# Substitutions in a minibinder against UPF0102 protein EV698_0134

The target was UPF0102 protein EV698_0134, from Pseudomonadota.

Target sequence: MSQTSQDKGAAAEEDALRYLQREGLRLRARNFRIRRGEIDLIMEDSGEIVFVEVRARTPSRFGDGIDSITSAKKRRLIAAAKAWLQRQRNEPMTRFDVIAVTPGSHQVEWIRDAFHADE

Starting minibinder: MKITVKIELDESDEDEPSYDLTVKDEEGNTLLFLEVESIEELKDARDDIEELASKYDDEDIKKAIIEKYEEALKKVLEELQ

Modelled complex:
Amino acid sequence: MSQTSQDKGAAAEEDALRYLQREGLRLRARNFRIRRGEIDLIMEDSGEIVFVEVRARTPSRFGDGIDSITSAKKRRLIAAAKAWLQRQRNEPMTRFDVIAVTPGSHQVEWIRDAFHADE
Amino acid sequence: MKITVKIELDESDEDEPSYDLTVKDEEGNTLLFLEVESIEELKDARDDIEELASKYDDEDIKKAIIEKYEEALKKVLEELQ
């Protein structure tokens, strides 16, 4: 019976988390979802908060798996980031990173400062 | 691992109040956060709770996640009566 299709996103997120932890980042939150957005991983890097979007790298008909995040996805990530920050007691430095995971290979590409919020 | 689950009314947006469902580990890290708009959506969040629990092999941890969610939900439902 077919039953493994749901595991691909979860496996990519675990690969990303393990990779970032091995690079020295500390987990603060995962699976943060609000009405207008969501963030896969929220990490801390030497006091800086890193909002991480995890993407499965897809064989694109027109490009690589590192294609830029759409404006709609950026807006959703920024909205969730603001919601998380509003719930914190401090005002940390922040950035947005992308982790692209190649399905089946656990190969990770880490794109630091992938984009900037307008604030 | 000791799990906590809280459901809190979030009134920071007075035009659109919501419920915050937060699952944390004993170090205070958030394992799941959901902002939902209604009691029905809080009940539907059981699917997200079960998915979170499924990531663990330890049956005691799986049960704690589900039981703490059920306890928090029951508390909210009792306050509405």

All structures and binding outcomes here were predicted by computation, and none was measured.

Step 1. P17E and E35T were made in the starting design, which served as the first parent. The binder's loop residue Pro17 had only grazed target Arg35. Glu35, on the binder's third strand, had paired its backbone with target Arg33, packed against Ile34, hydrogen bonded to the Arg35 backbone and formed a salt bridge with Arg87. The result was a large predicted loss. The variant could not be placed reliably on the target. Threonine is short and uncharged, so a lost salt bridge was a plausible cause, though removing the proline may also have loosened the loop.

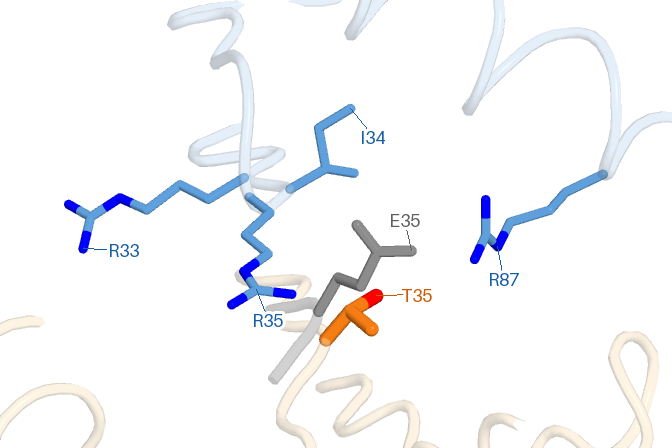
E35T is shown with target Arg33, Ile34, Arg35 and Arg87, with the old side chain gray, the new one orange and the target's residues blue. Only one of the repeated predictions is pictured each time, with dashes for its possible hydrogen bonds; the text goes by what most predictions agree on, which may be fewer bonds.

Step 2. N29E and L31Y both changed the third strand. Asn29 had lightly touched target Arg26, Leu27 and Arg28, and Leu31 had hydrogen bonded through its backbone to target Asn31. This variant ranked far worse than the parent. Glu29 still brushed Leu27 and Arg28, and Tyr31 kept the backbone bond, so the contacts did not explain the drop.

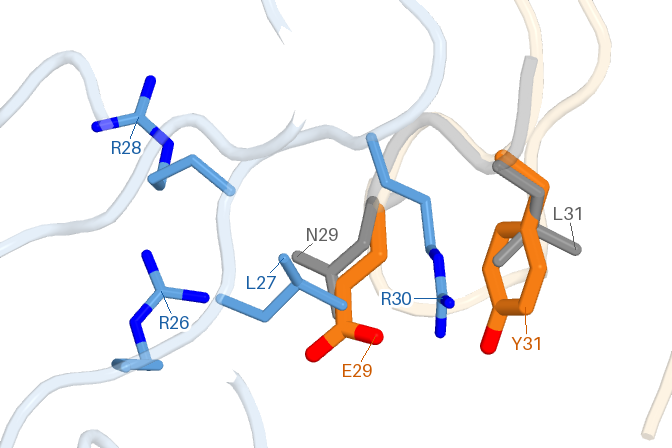
L31Y and N29E are shown with target Arg26, Leu27, Arg28 and Arg30.

Step 3. D13W and L31F introduced aromatic rings into the binder. Asp13 sat in a loop with no lasting target contact, while Leu31 supplied the backbone bond to target Asn31. The predicted effect was strongly negative, and no dependable complex emerged. A ring may have fitted poorly at position 31, but the bulky tryptophan could equally have disturbed the loop.

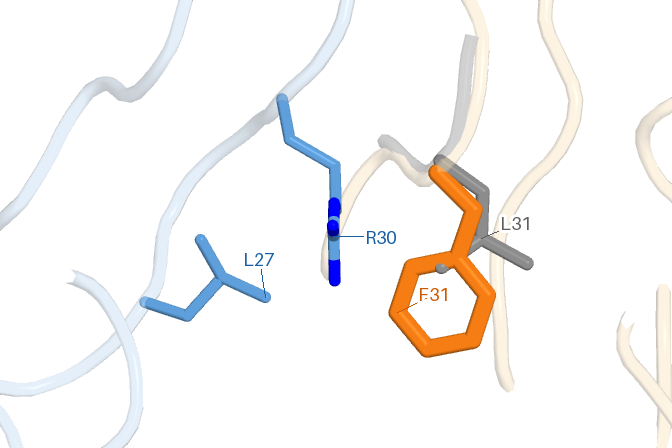
L31F is shown with target Leu27 and Arg30.

Step 4. L31I and F33L exchanged hydrophobic residues along the third strand. Leu31 had bonded to target Asn31. Phe33 had made backbone hydrogen bonds with target Asn31 and Arg33 while resting against Phe32 and Arg87. The pair was computed to be highly unfavorable, leaving the binder's position uncertain. Leucine lacks the flat face that a ring offers to a phenylalanine or an arginine, which may have mattered, although the branching of Ile31 could have contributed too.

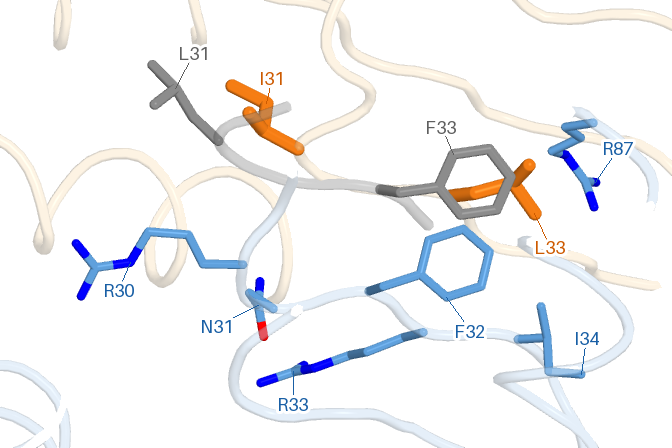
F33L and L31I are shown with target Arg30, Asn31, Phe32, Arg33, Ile34 and Arg87.

Step 5. D10Y and E16D altered two acidic residues of the binder. Asp10, on the first strand, had formed a salt bridge with target Arg87, and Glu16, in a loop, had formed one with target Arg35. The variant was predicted to bind better and became the parent. Tyr10 packed against Arg87, while the shorter Asp16 made no persistent contact. An aromatic ring can lie along an arginine side chain, so this packing may have outweighed the lost salt bridges, though neither substitution was tested alone.

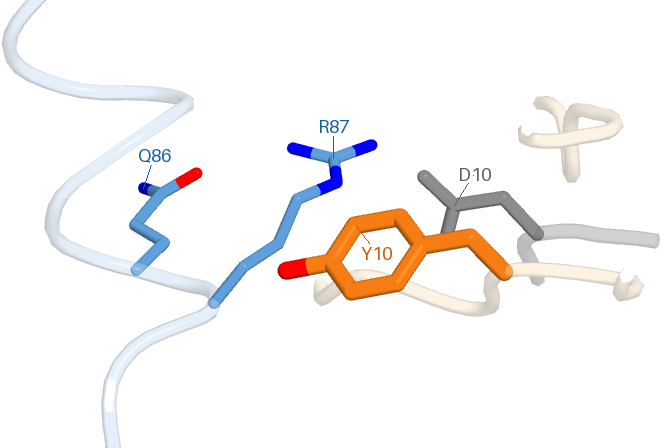
D10Y is shown with target Gln86 and Arg87.

Step 6. Y10L and L31Q replaced the binder's tyrosine, which lay against target Arg87, and the leucine whose backbone bonded to target Asn31. A predicted loss followed. Leu10 made only slight contact with Arg87, whereas Gln31 kept the backbone bond and added packing against target Arg30. Leucine probably covered the arginine less well than the ring had, but Gln31 may have carried a cost of its own.

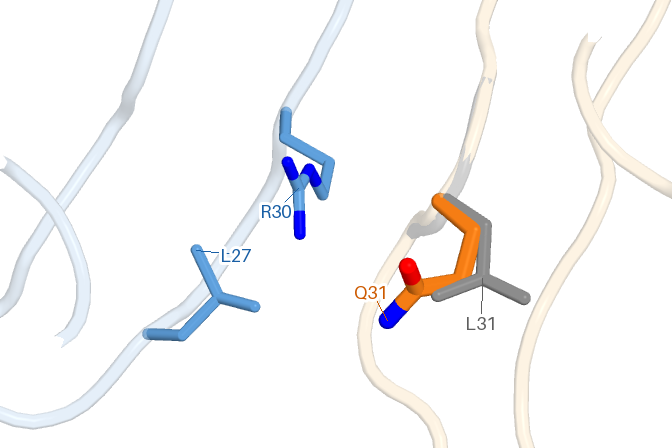
L31Q is shown with target Leu27 and Arg30.

Step 7. N29Q and E35K came next. In the current parent, Asn29 packed against target Leu27, and Glu35 paired with the target's Arg33 backbone, packed on Ile34 and formed a salt bridge with Arg87. The variant was predicted to bind much worse, and it had no trustworthy placement. Reversing the charge beside Arg87 was the likelier cause, since N29Q only lengthened an amide side chain.

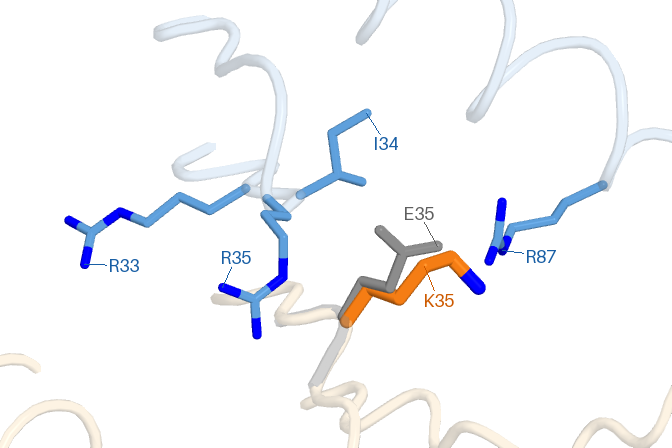
E35K is shown with target Arg33, Ile34, Arg35 and Arg87, with the variant laid onto the parent's pose.

Step 8. N29E and E37Y acted at opposite ends of the binder's third strand. Asn29 had rested on target Leu27, and Glu37, in the loop just beyond the strand, had both packed against target Arg35 and formed a salt bridge with it. The combination was computed to be unfavorable. Glu29 and Tyr37 each kept the packing, but the salt bridge was gone. That loss may explain the result, as may placing a charge against the nonpolar Leu27.

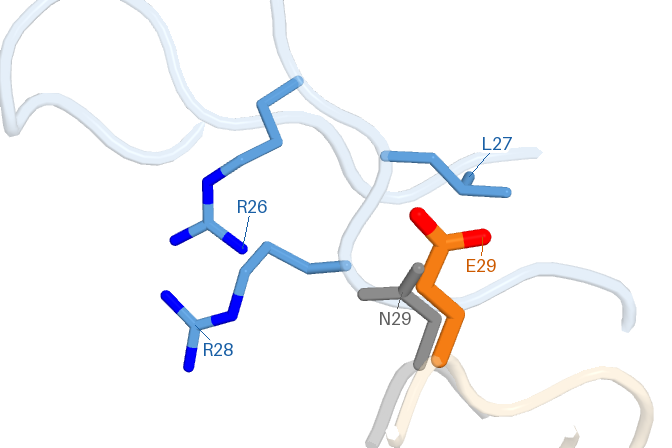
N29E is shown with target Arg26, Leu27 and Arg28.

Step 9. T30S and L34Q made the third strand less hydrophobic. The binder's Thr30 had paired its backbone with target Arg28 and Arg30 and packed on Ala29, and Leu34 had lain against target Arg33. The predicted loss was large. Ser30 and Gln34 nevertheless retained all these contacts, so the contacts offered no explanation. Serine favors a strand less than threonine does, and glutamine is more polar than leucine, so the strand or its packing may have weakened.

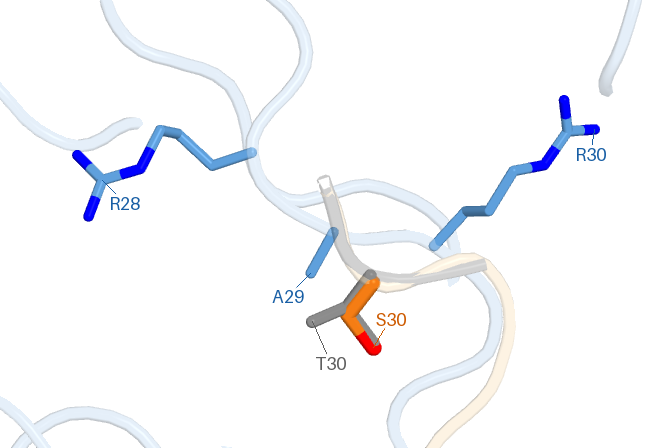
T30S is shown with target Arg28, Ala29 and Arg30.

Step 10. L32V was combined with E35K. The binder's Leu32 had only skimmed target Arg30, Asn31 and Arg33, while Glu35 contacted target Arg33 and Ile34 and formed its salt bridge with Arg87. The design ranked far below the parent. Val32 still skimmed Arg30 and Asn31. Lys35 preserved the backbone pairing and packing, but put a positive charge close to Arg87. Elsewhere, the binder's Glu51 gained a salt bridge with target Arg33, and its Lys55 a hydrogen bond to target Asn31. These apparently could not offset the repulsion and any cost of the smaller Val32.

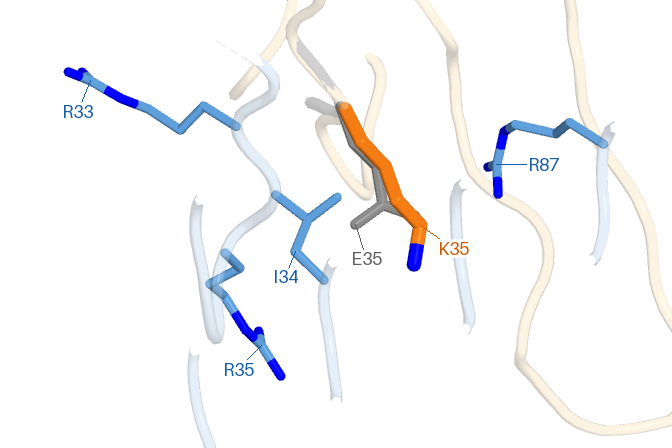
E35K is shown with target Arg33, Ile34, Arg35 and Arg87.

Step 11. L32I and F33L changed neighboring binder residues. Leu32 had made glancing contact with target Arg30, Asn31 and Arg33. Phe33 had paired with the target's backbone and packed on Phe32 and Arg87. The predicted effect was sharply negative, with no reliable bound structure. F33L had now failed beside two different partners, which suggested that the ring mattered without isolating its effect.

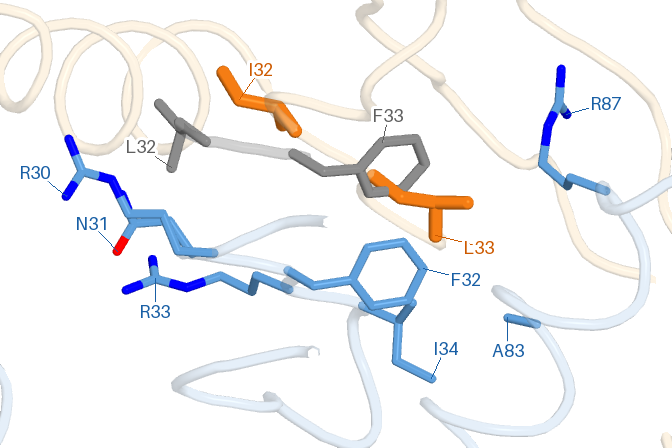
F33L and L32I are shown with target Arg30, Asn31, Phe32, Arg33, Ile34, Ala83 and Arg87.

Step 12. T30E and L31Y fell where the binder's strand ran alongside the target's. Thr30 had bonded to the backbone of target Arg28 and Arg30 and packed on Ala29, and Leu31 had bonded to target Asn31. The variant was predicted to bind far worse, and its docking was uncertain. Glutamate may have suited the spot beside Ala29 poorly despite the nearby arginines. However, an aromatic residue at position 31 had also accompanied large losses in steps 2 and 3.

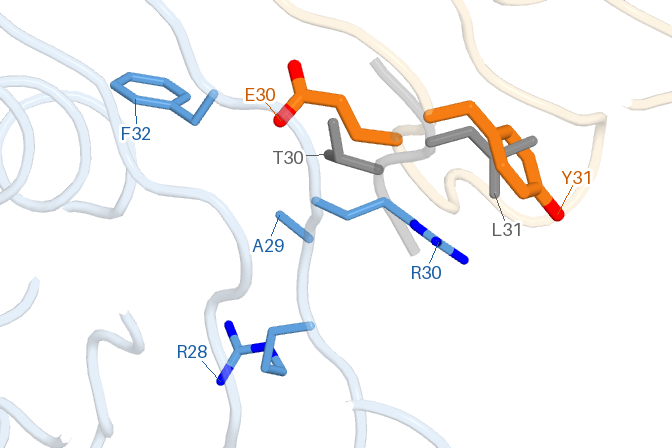
T30E and L31Y are shown with target Arg28, Ala29, Arg30 and Phe32.

Step 13. Y10Q and L34W replaced binder residues that packed on arginines, Tyr10 on target Arg87 and Leu34 on target Arg33. They were computed to be very unfavorable together. Gln10 had no stable target contact, while Trp34 still lay against Arg33. As in step 6, removing the tyrosine reduced contact with Arg87, a likely part of the loss. Tryptophan may also have been too bulky at position 34.

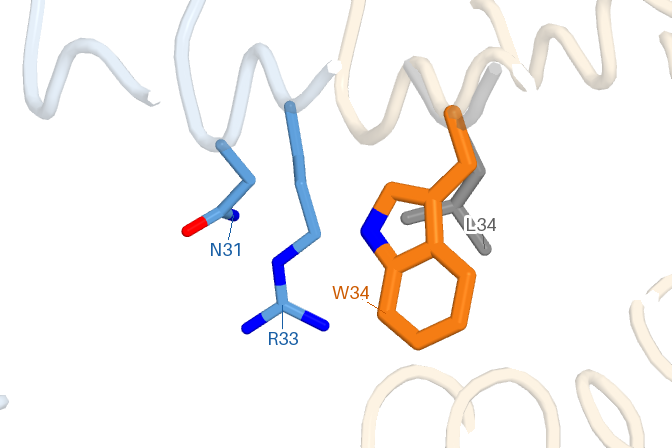
L34W is shown with target Asn31 and Arg33.

Step 14. N29E and T30E placed adjacent acids on the third strand. Asn29 had packed on target Leu27, and Thr30 had packed on target Ala29 while bonding to the backbone on either side of it. A large predicted loss resulted, and the model found no convincing complex. The strand pairing here may have depended on compact, uncharged side chains, and the neighboring glutamates could also have repelled each other.

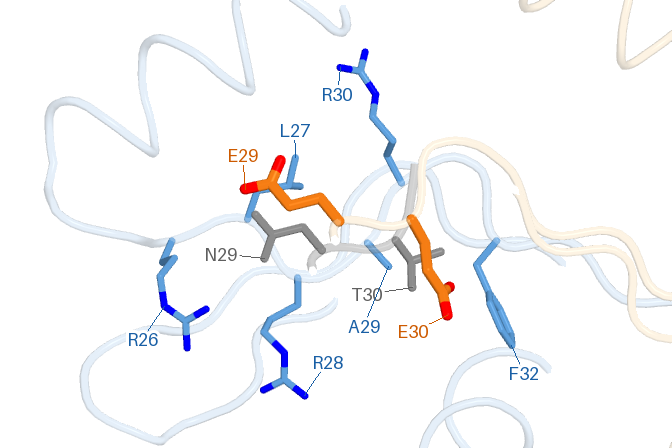
T30E and N29E are shown with target Arg26, Leu27, Arg28, Ala29, Arg30 and Phe32.

Step 15. L32Y and E35I replaced the binder's Leu32, at the fringe of target Arg30, Asn31 and Arg33, and Glu35, which touched Arg33 and Ile34 and paired its charge with Arg87. This design ranked much worse and could not be positioned with confidence. Isoleucine suits a strand but cannot form a salt bridge. Threonine, lysine and isoleucine at position 35 had all accompanied large losses, pointing to a need for the acid, though Tyr32 may have added crowding.

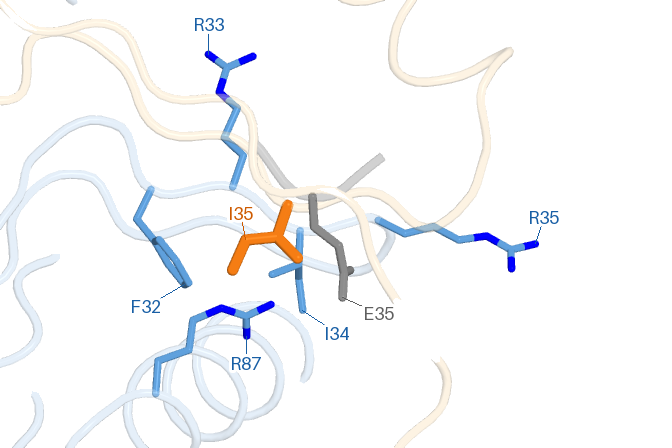
E35I is shown with target Phe32, Arg33, Ile34, Arg35 and Arg87.

Step 16. N29V and D47V introduced two valines. The binder's Asn29 had packed on target Leu27, while Asp47, in the first helix, had no regular contact with the target. The outcome was a predicted gain, and the variant became the parent. Val29 kept the packing on Leu27, and Val47 remained out of steady contact. Valine is nonpolar and favors strands, so it plausibly suited position 29 better than asparagine, glutamine or glutamate. An indirect benefit from D47V could not be excluded.

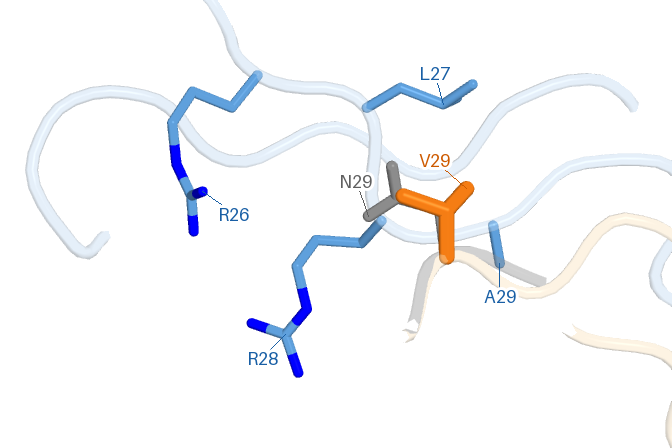
N29V is shown with target Arg26, Leu27, Arg28 and Ala29.

Step 17. G28V and E51D changed binder residues at the edge of the interface. Gly28, on the third strand, had just reached target Arg28, and Glu51, in the first helix, had just reached target Arg33. The predicted effect was heavily negative, and no credible binding arrangement was found. Such faint contacts did not account for it. Glycine allows backbone angles that valine does not, and aspartate is less suited to a helix than glutamate, so the binder's own fold may have suffered.

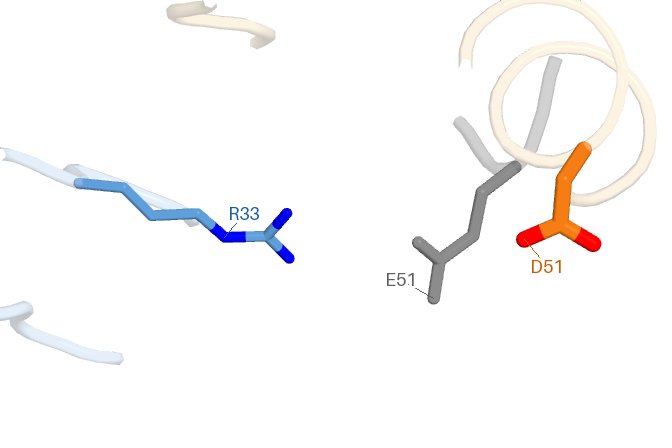
E51D is shown with target Arg33, with the variant laid onto the parent's pose.

Step 18. D48Q and K55Y both lay in the binder's first helix. In this parent, Asp48 formed a salt bridge with target Arg33, and Lys55 lightly touched target Asn31. The variant was predicted to bind worse. Gln48 only grazed Arg33, Tyr55 packed on target Ala10, and the binder's Asp15 gained a salt bridge with target Arg36. The lost charge pair at Arg33 may have been worth more than these additions, although the two substitutions were not separated.

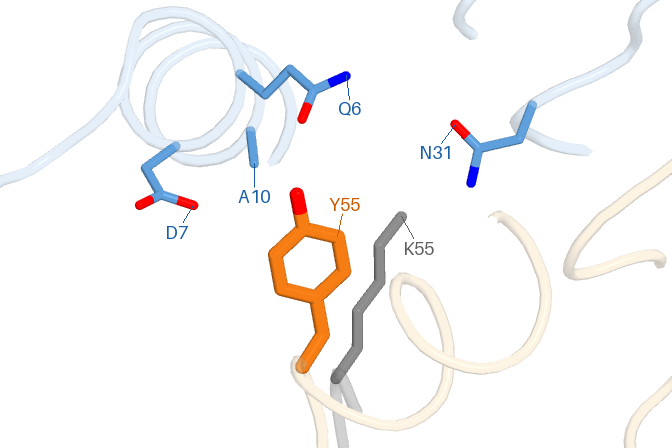
K55Y is shown with target Gln6, Asp7, Ala10 and Asn31.

The best design overall was the one from step 16, carrying D10Y, E16D, N29V and D47V. It ranked far better than the starting design, and its interface was predicted with confidence.

Final minibinder: MKITVKIELYESDEDDPSYDLTVKDEEGVTLLFLEVESIEELKDARVDIEELASKYDDEDIKKAIIEKYEEALKKVLEELQ

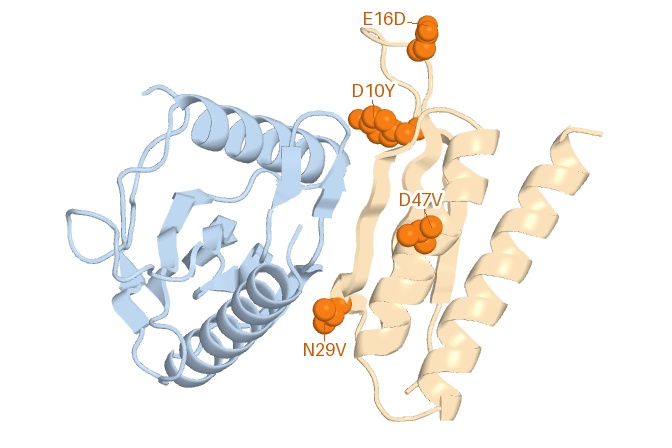
The whole final complex is shown with the target pale blue, the binder pale orange and the side chains that differ from the start as orange spheres.

The predictions favored a binder whose third strand, through residues 30, 31, 33 and 35, hydrogen bonded along the target's stretch from Arg28 to Arg33. On that strand they preferred nonpolar Val29 against target Leu27, compact Thr30 against Ala29, aromatic Phe33 against Phe32 and Arg87, and Leu34 against Arg33. Target Arg87 was best served by both rings and acids, with the binder's Tyr10 and Phe33 packing on it and Asp20 and Glu35 forming salt bridges. Acids were also favored at binder position 37, facing target Arg35, and at position 48, facing Arg33.

The predictions argued against removing or reversing the charge at binder position 35, giving up the rings at 10 and 33, placing glutamate at 29 or 30, and replacing Gly28 or the leucines at 31, 32 and 34. Because every step changed two residues, these preferences remained inferences, firmest where the same position fared alike with different partners.